Q: An arginine lies beside a cluster of aspartates on the target, a nonstructural protein from Microvirus. The binder is an antibody Fv, numbered sequentially along each chain.

Target: MKVNIYSIRDELAELYGNLFLVNPKVAMRQFGLMQQEMEAADKKDRVIYLMGTFDAETGEIELVHPQAVFKLEREESND

Starting design: VH: EVQLVESGGGLVQPGGSLRLSCAASGFPLSFRVIHWVRQAPGKGLEWVASINTNTGVIYYADSVKGRFTISADTSKNTAYLQMNSLRAEDTAVYYCARSLGFGIFYYWGQGTLVTVSS VL: DIQMTQSPSSLSASVGDRVTITCRASQSIKLALAWYQQKPGKAPKLLIYSAIRLRSGVPSRFSGSRSGTDFTLTISSLQPEDFATYYCQQYLSYPLTFGQGTKVEIK

Predicted complex (target, then binder):
Amino acid sequence: MKVNIYSIRDELAELYGNLFLVNPKVAMRQFGLMQQEMEAADKKDRVIYLMGTFDAETGEIELVHPQAVFKLEREESND
Amino acid sequence: EVQLVESGGGLVQPGGSLRLSCAASGFPLSFRVIHWVRQAPGKGLEWVASINTNTGVIYYADSVKGRFTISADTSKNTAYLQMNSLRAEDTAVYYCARSLGFGIFYYWGQGTLVTVSS
Amino acid sequence: DIQMTQSPSSLSASVGDRVTITCRASQSIKLALAWYQQKPGKAPKLLIYSAIRLRSGVPSRFSGSRSGTDFTLTISSLQPEDFATYYCQQYLSYPLTFGQGTKVEIK
Repeated sequence: MKVNIYSIRDELAELYGNLFLVNPKVAMRQFGLMQQEMEAADKKDRVIYLMGTFDAETGEIELVHPQAVFKLEREESND
Repeated sequence: EVQLVESGGGLVQPGGSLRLSCAASGFPLSFRVIHWVRQAPGKGLEWVASINTNTGVIYYADSVKGRFTISADTSKNTAYLQMNSLRAEDTAVYYCARSLGFGIFYYWGQGTLVTVSS
Repeated sequence: DIQMTQSPSSLSASVGDRVTITCRASQSIKLALAWYQQKPGKAPKLLIYSAIRLRSGVPSRFSGSRSGTDFTLTISSLQPEDFATYYCQQYLSYPLTFGQGTKVEIK
């Protein structure tokens, strides 16, 4: 079983925050909940990056070049 | 509404023990970082402990290491601070706080008073 | 450990004054700094994060700035509700640490 390793990055400060280890489906649900619970200004500059994978069967961690996968700030509605 | 409510504070003798609870509502405790921050009467803020509820990574302030244990029960949406071998200098209001990704305390509870006195 | 040295420890000011509070980190923390306001008997409230970003709902008279390891909270025109104690806090690394606080009092 592989889980993904994620971090929320502060794009302004160019800093990565705490790591989260979770399968991609659970991750997307949790990112959606985080997005709903935060005020728009508090989500500014916050982007979730994929950092790698962890394999629970082999204990192997595979790092990747960090890839943006979820922006906490929603795109603005035109309404 | 995001809310944190502490409970379990009170009067305790030096060397005693006390367990604080932090009940969260309006968000799941899962995949968050929960903190305890304390403030002695008339003094400043002091960070005490943190737990990442996903990874289980825990940090303690040196002043409490070995005496306090932070934990979380995500099925009850509640975090805890077990305080053992209490000393007079542990007298404070204890706040729980929540952050996300970074140690920024966006949300705080109301605090619970712990008094350690003979 | 990263120490945060906050100054002044207290100040007196009048409504309408420009107030400046300074916090110095013992080493580089980049922009990993937050400012909090606390009124007596209440929990602290986040004002500023990432050194310069206002939390939602914080009035625009509050601003944050950084020069190297020196961080400044500025209140451009002090209001009656701003009389409180202010804390800086670094979050680059554990242990998380606060400044000693600055009490802003009515003159």

Where do the structures and outcomes come from?

A: All are computed, not measured, with each binding effect judged from a model's assessment of the predicted interface.

Q: The first candidate is heavy F31→N + light Y49→H + light R53→V. What do the old residues touch?

A: Heavy F31 rests on target V22, V26 and Q30. Light Y49 contacts target A41 and R46, and light R53 salt-bridges target D45. Predicted affinity falls sharply, with no reliable pose to separate the causes. The starting design remains the template.

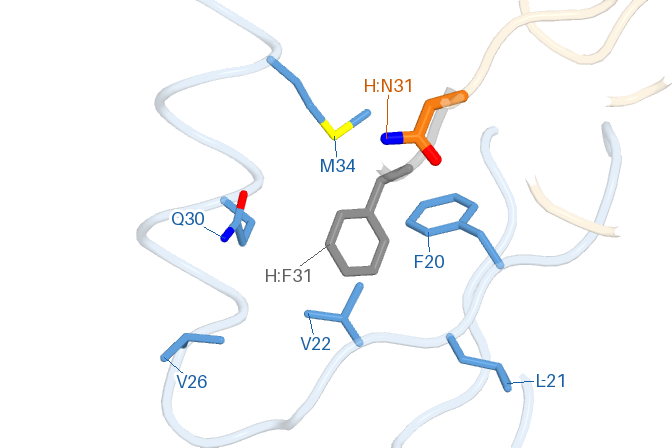
Heavy F31→N near target V22, V26 and Q30, with the old side chain gray, the new orange and target residues blue. Dashes in these pictures mark polar contacts in a single prediction; the description keeps to bonds found in a majority of the models.

Q: And heavy F31→Y + heavy N52→H + light Y49→N?

A: Besides the F31 and Y49 contacts, this alters heavy N52's hydrogen bond to target L19's backbone. It outperforms in silico and becomes the template. Heavy Y31 reaches target F20 and M34, heavy H52 lies against target N18, and light N49 hydrogen-bonds to target R46. Broader packing may help, though no substitution can claim sole credit.

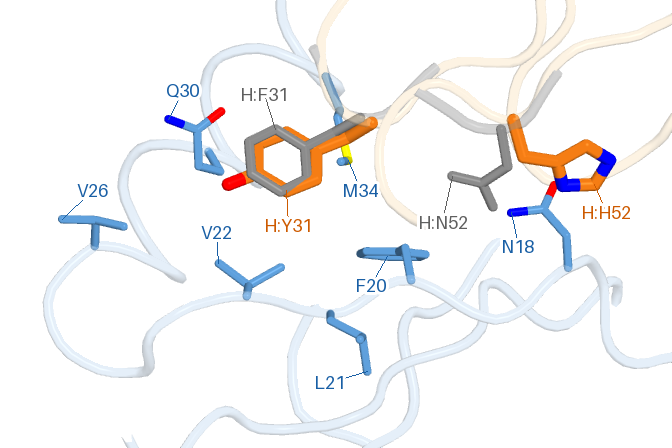
Heavy F31→Y + N52→H near target N18, F20, V22 and M34.

Q: What about heavy R32→K + light R55→K?

A: These arginines pair with target E37 and E39, respectively. Predicted affinity rises, and both lysines are carried forward. Heavy K32 keeps its salt bridge, while light K55 only packs against E39. Nearby, light R53 gains a bridge to target D42 and light S56 a hydrogen bond to E39, so the benefit may be indirect.

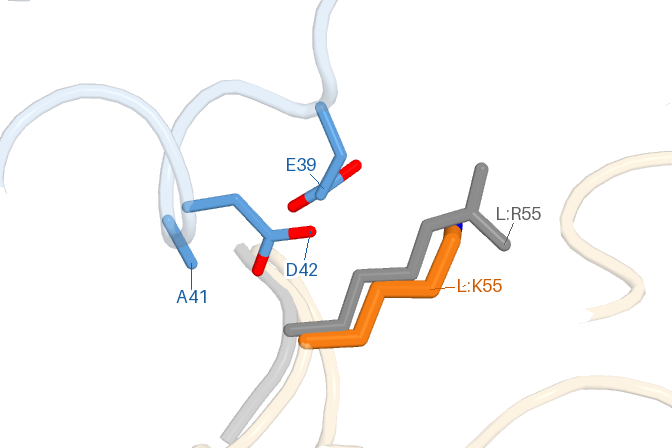
Light R55→K beside target E39, A41 and D42.

Q: Heavy F102→Y + light A32→P?

A: Heavy F102 nestles among target I8, D10, L15, Y16, G17 and R46; light A32 grazes L15. The pair is predicted to impair binding severely, and the pose is uncertain. The hydroxyl might crowd that pocket, or proline might distort the light loop.

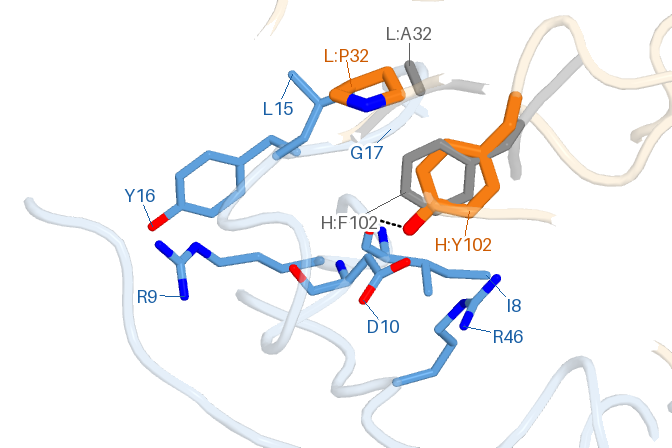
Heavy F102→Y + light A32→P near target I8, L15 and R46.

Q: How does heavy Y31→A + light L92→H fare?

A: Heavy Y31 covers target F20, V22, Q30 and M34, and light L92 leans on target L15. The candidate underperforms badly in silico. Histidine still meets L15, but alanine merely brushes Q30, suggesting that lost hydrophobic packing is costly.

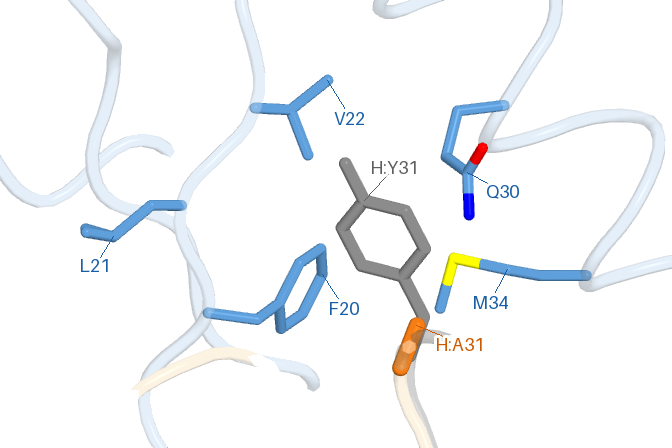
Heavy Y31→A facing target F20, V22, Q30 and M34.

Q: Next is heavy Y31→F + heavy G101→D + light N49→Y.

A: Heavy Y31 covers that same patch, heavy G101 bonds backbone to backbone with target N18, and light N49 now hydrogen-bonds to target D42. Predicted affinity falls steeply. Heavy D101 bridges to target R46, but heavy F102 loses contact with that arginine. Heavy F31 misses target M34, and light Y49 makes only glancing contacts. These losses may outweigh the new charge pair.

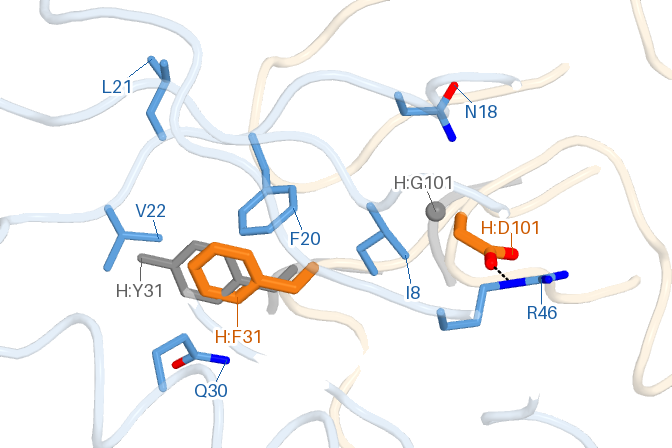
Heavy Y31→F + G101→D near target F20, N18 and R46.

Q: What follows from light R53→N + light L54→N + light S56→A?

A: Light R53 bridges target D10, D42 and D45, light L54 skims target A41, and light S56 hydrogen-bonds to target E39 and A41. The trio is predicted to diminish binding greatly. No dependable pose emerges, plausibly because so much of the polar network goes at once.

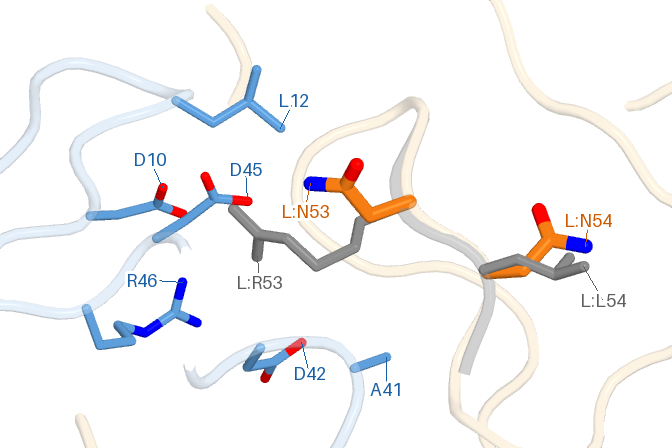
Light R53→N + L54→N, overlaid on the template's pose, near target D10, D42 and D45.

Q: And heavy H52→Q + light K30→N?

A: In this template, heavy H52 contacts target N18, F20 and L19's backbone; light K30 contacts target L15 and E14's backbone. This one underperforms in silico. Glutamine keeps the L19 hydrogen bond but loses F20, while asparagine bonds to target A13's backbone instead of E14's. The missing ring contact could matter.

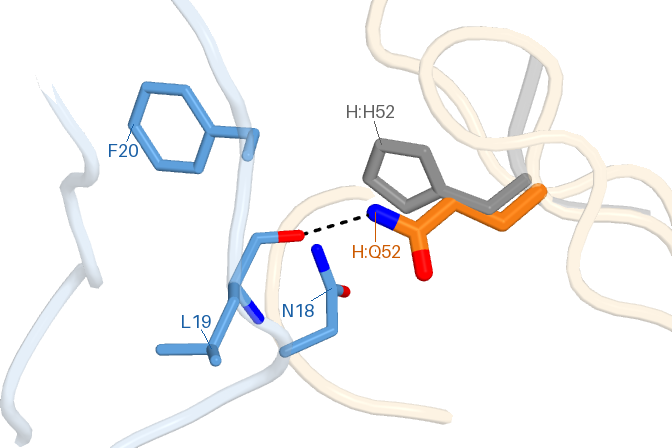
Heavy H52→Q beside target N18, L19 and F20.

Q: Light K30→R + light R53→E?

A: Light K30 sits against target E14 and L15, and light R53 holds the three target aspartates. Predicted affinity falls drastically, leaving no trustworthy pose. Glutamate would face like charges there, so repulsion is a likely contributor.

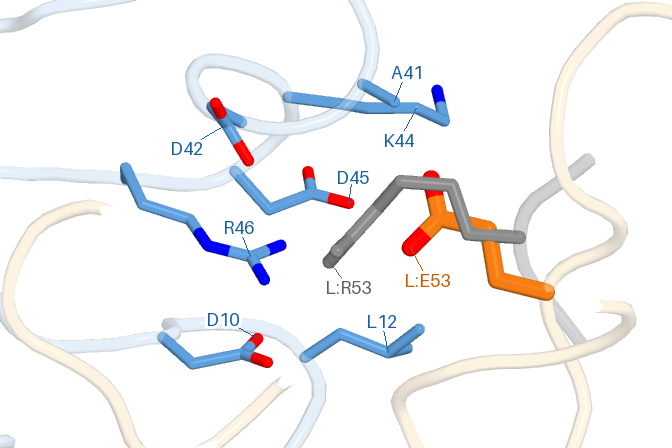
Light R53→E among target D10, D42, D45 and R46.

Q: What about heavy K32→L + light R53→Y + light L54→V?

A: Heavy K32 pairs with target E37, light R53 with the aspartates, and light L54 hardly reaches target A41. These substitutions are predicted to impair binding heavily. The pose is unresolved, but neutral side chains cannot replace the salt bridges.

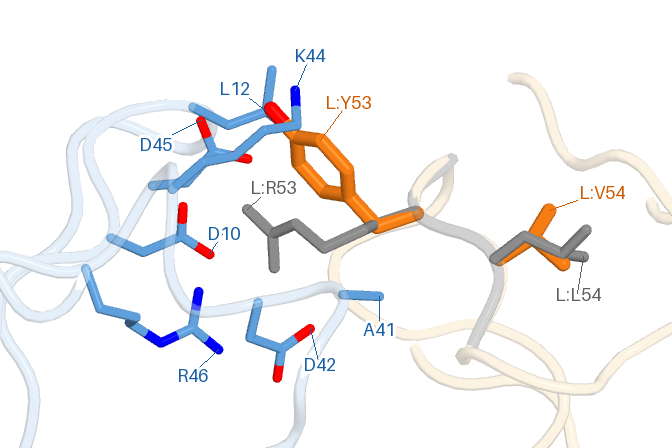
Light R53→Y + L54→V, superimposed on the template's pose, near target D10, A41, D42 and D45.

Q: Then heavy L100→I + heavy G101→S + light L54→F?

A: Heavy L100 packs against target M34 and M38, heavy G101 bonds to target N18, and light L54 is peripheral. Predicted affinity falls. Isoleucine trades M34 for target E37, serine touches target I8 but loses the N18 backbone pairing, and phenylalanine adds no contact. The heavy loop probably fits less well.

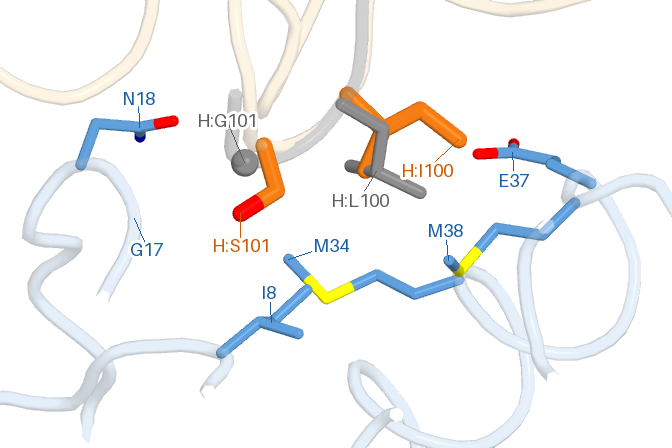
Heavy L100→I + G101→S near target I8, N18, M34 and M38.

Q: How about heavy F27→L + heavy T55→L + heavy G101→E?

A: Heavy F27 grazes target E37, heavy T55 skims target L19 through L21, and heavy G101 pairs with target N18. The combination is predicted to diminish binding. Both leucines gain packing, and glutamate keeps N18 while bridging to target R46. Heavy L100 loses target M38, but the contacts don't clearly explain the decline.

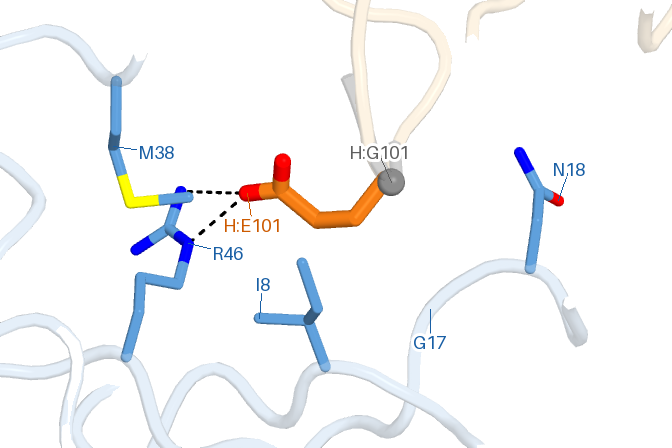
Heavy G101→E near target I8, N18, M38 and R46.

Q: Heavy Y31→H + heavy F102→K + light R53→K?

A: The old residues occupy the target's F20 patch, I8 pocket and aspartate cluster, respectively. In silico, the candidate underperforms by a wide margin, without a credible pose. Heavy K102 would bring positive charge near target R46, and light K53 may span the aspartates poorly, but neither effect is isolated.

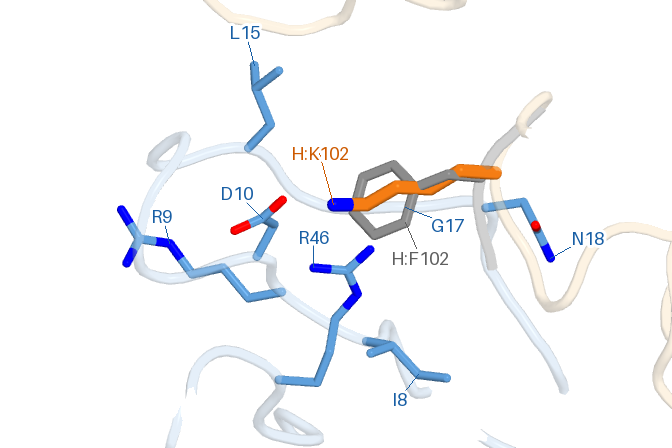
Heavy F102→K, placed on the template's pose, near target I8, L15 and R46.

Q: And heavy N54→V + light L92→Y?

A: Heavy N54 touches target F20 and hydrogen-bonds to target L21's backbone; light L92 rests on target L15. Predicted affinity falls a long way. Tyrosine retains L15, but valine makes no stable contact, pointing to the lost hydrogen bond as a possible cause.

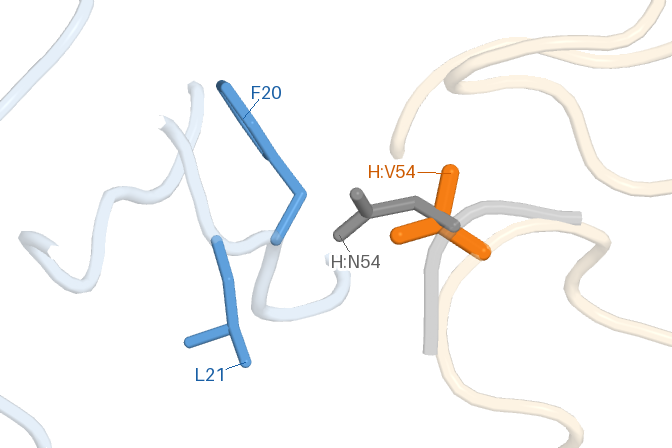
Heavy N54→V beside target F20 and L21.

Q: What happens with heavy G101→N + light S50→R?

A: Heavy G101 bonds to target N18, and light S50 to target D10. The pair is predicted to impair binding strongly. Asparagine keeps N18 and adds target I8. Light R50 bridges all three aspartates, but it approaches target R46, and light R53 loses its D10 bridge. The two light arginines may compete.

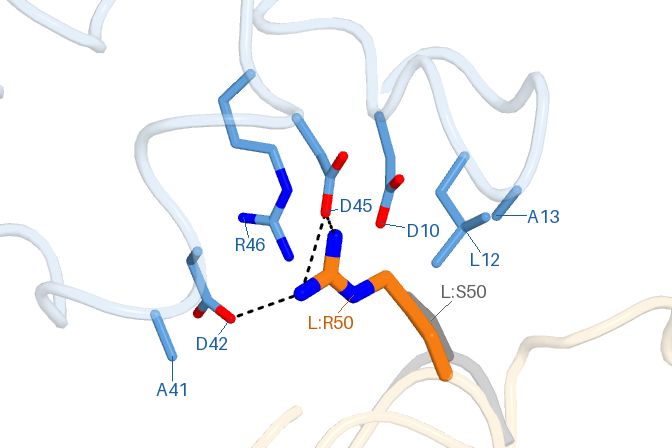
Light S50→R among target D10, D42, D45 and R46.

Q: Which design comes out best overall?

A: The third candidate, which far outperforms the start in silico and has a confidently modelled interface. It carries heavy F31→Y + heavy R32→K + heavy N52→H + light Y49→N + light R55→K.

Its sequence: VH: EVQLVESGGGLVQPGGSLRLSCAASGFPLSYKVIHWVRQAPGKGLEWVASIHTNTGVIYYADSVKGRFTISADTSKNTAYLQMNSLRAEDTAVYYCARSLGFGIFYYWGQGTLVTVSS VL: DIQMTQSPSSLSASVGDRVTITCRASQSIKLALAWYQQKPGKAPKLLINSAIRLKSGVPSRFSGSRSGTDFTLTISSLQPEDFATYYCQQYLSYPLTFGQGTKVEIK

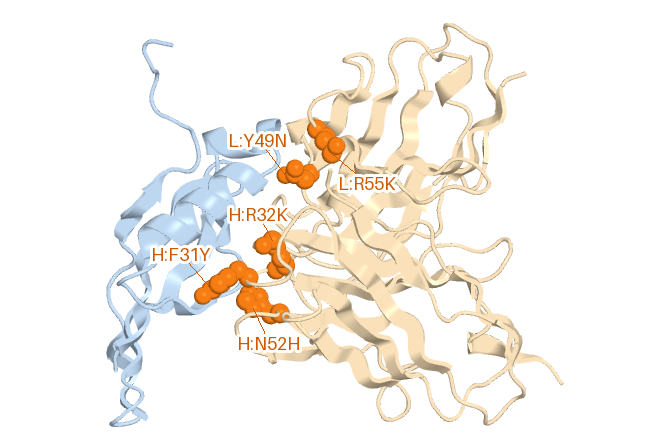
The whole complex, with the target pale blue, the binder pale orange and side chains differing from the start as orange spheres.

Q: What does this target want from a binder?

A: The predictions favor tyrosine at heavy 31 over target F20, V22 and M34, leucine at heavy 100 on the target methionines, and phenylalanine at heavy 102 beside target I8 and L15. Along the target's N18 to L21 stretch, they favor glycine at heavy 101, histidine at heavy 52 and asparagine at heavy 54, all bonding to backbone.

For the acidic surface, they favor arginine at light 53 among target D10, D42 and D45, lysines at heavy 32 and light 55, and small polar side chains at light 49, 50 and 56.

They disfavor replacing light R53, adding a second arginine at light 50, shrinking heavy 31, or giving heavy 101 a side chain, even one that pairs with target R46. Because substitutions always come in groups, each individual preference remains an inference.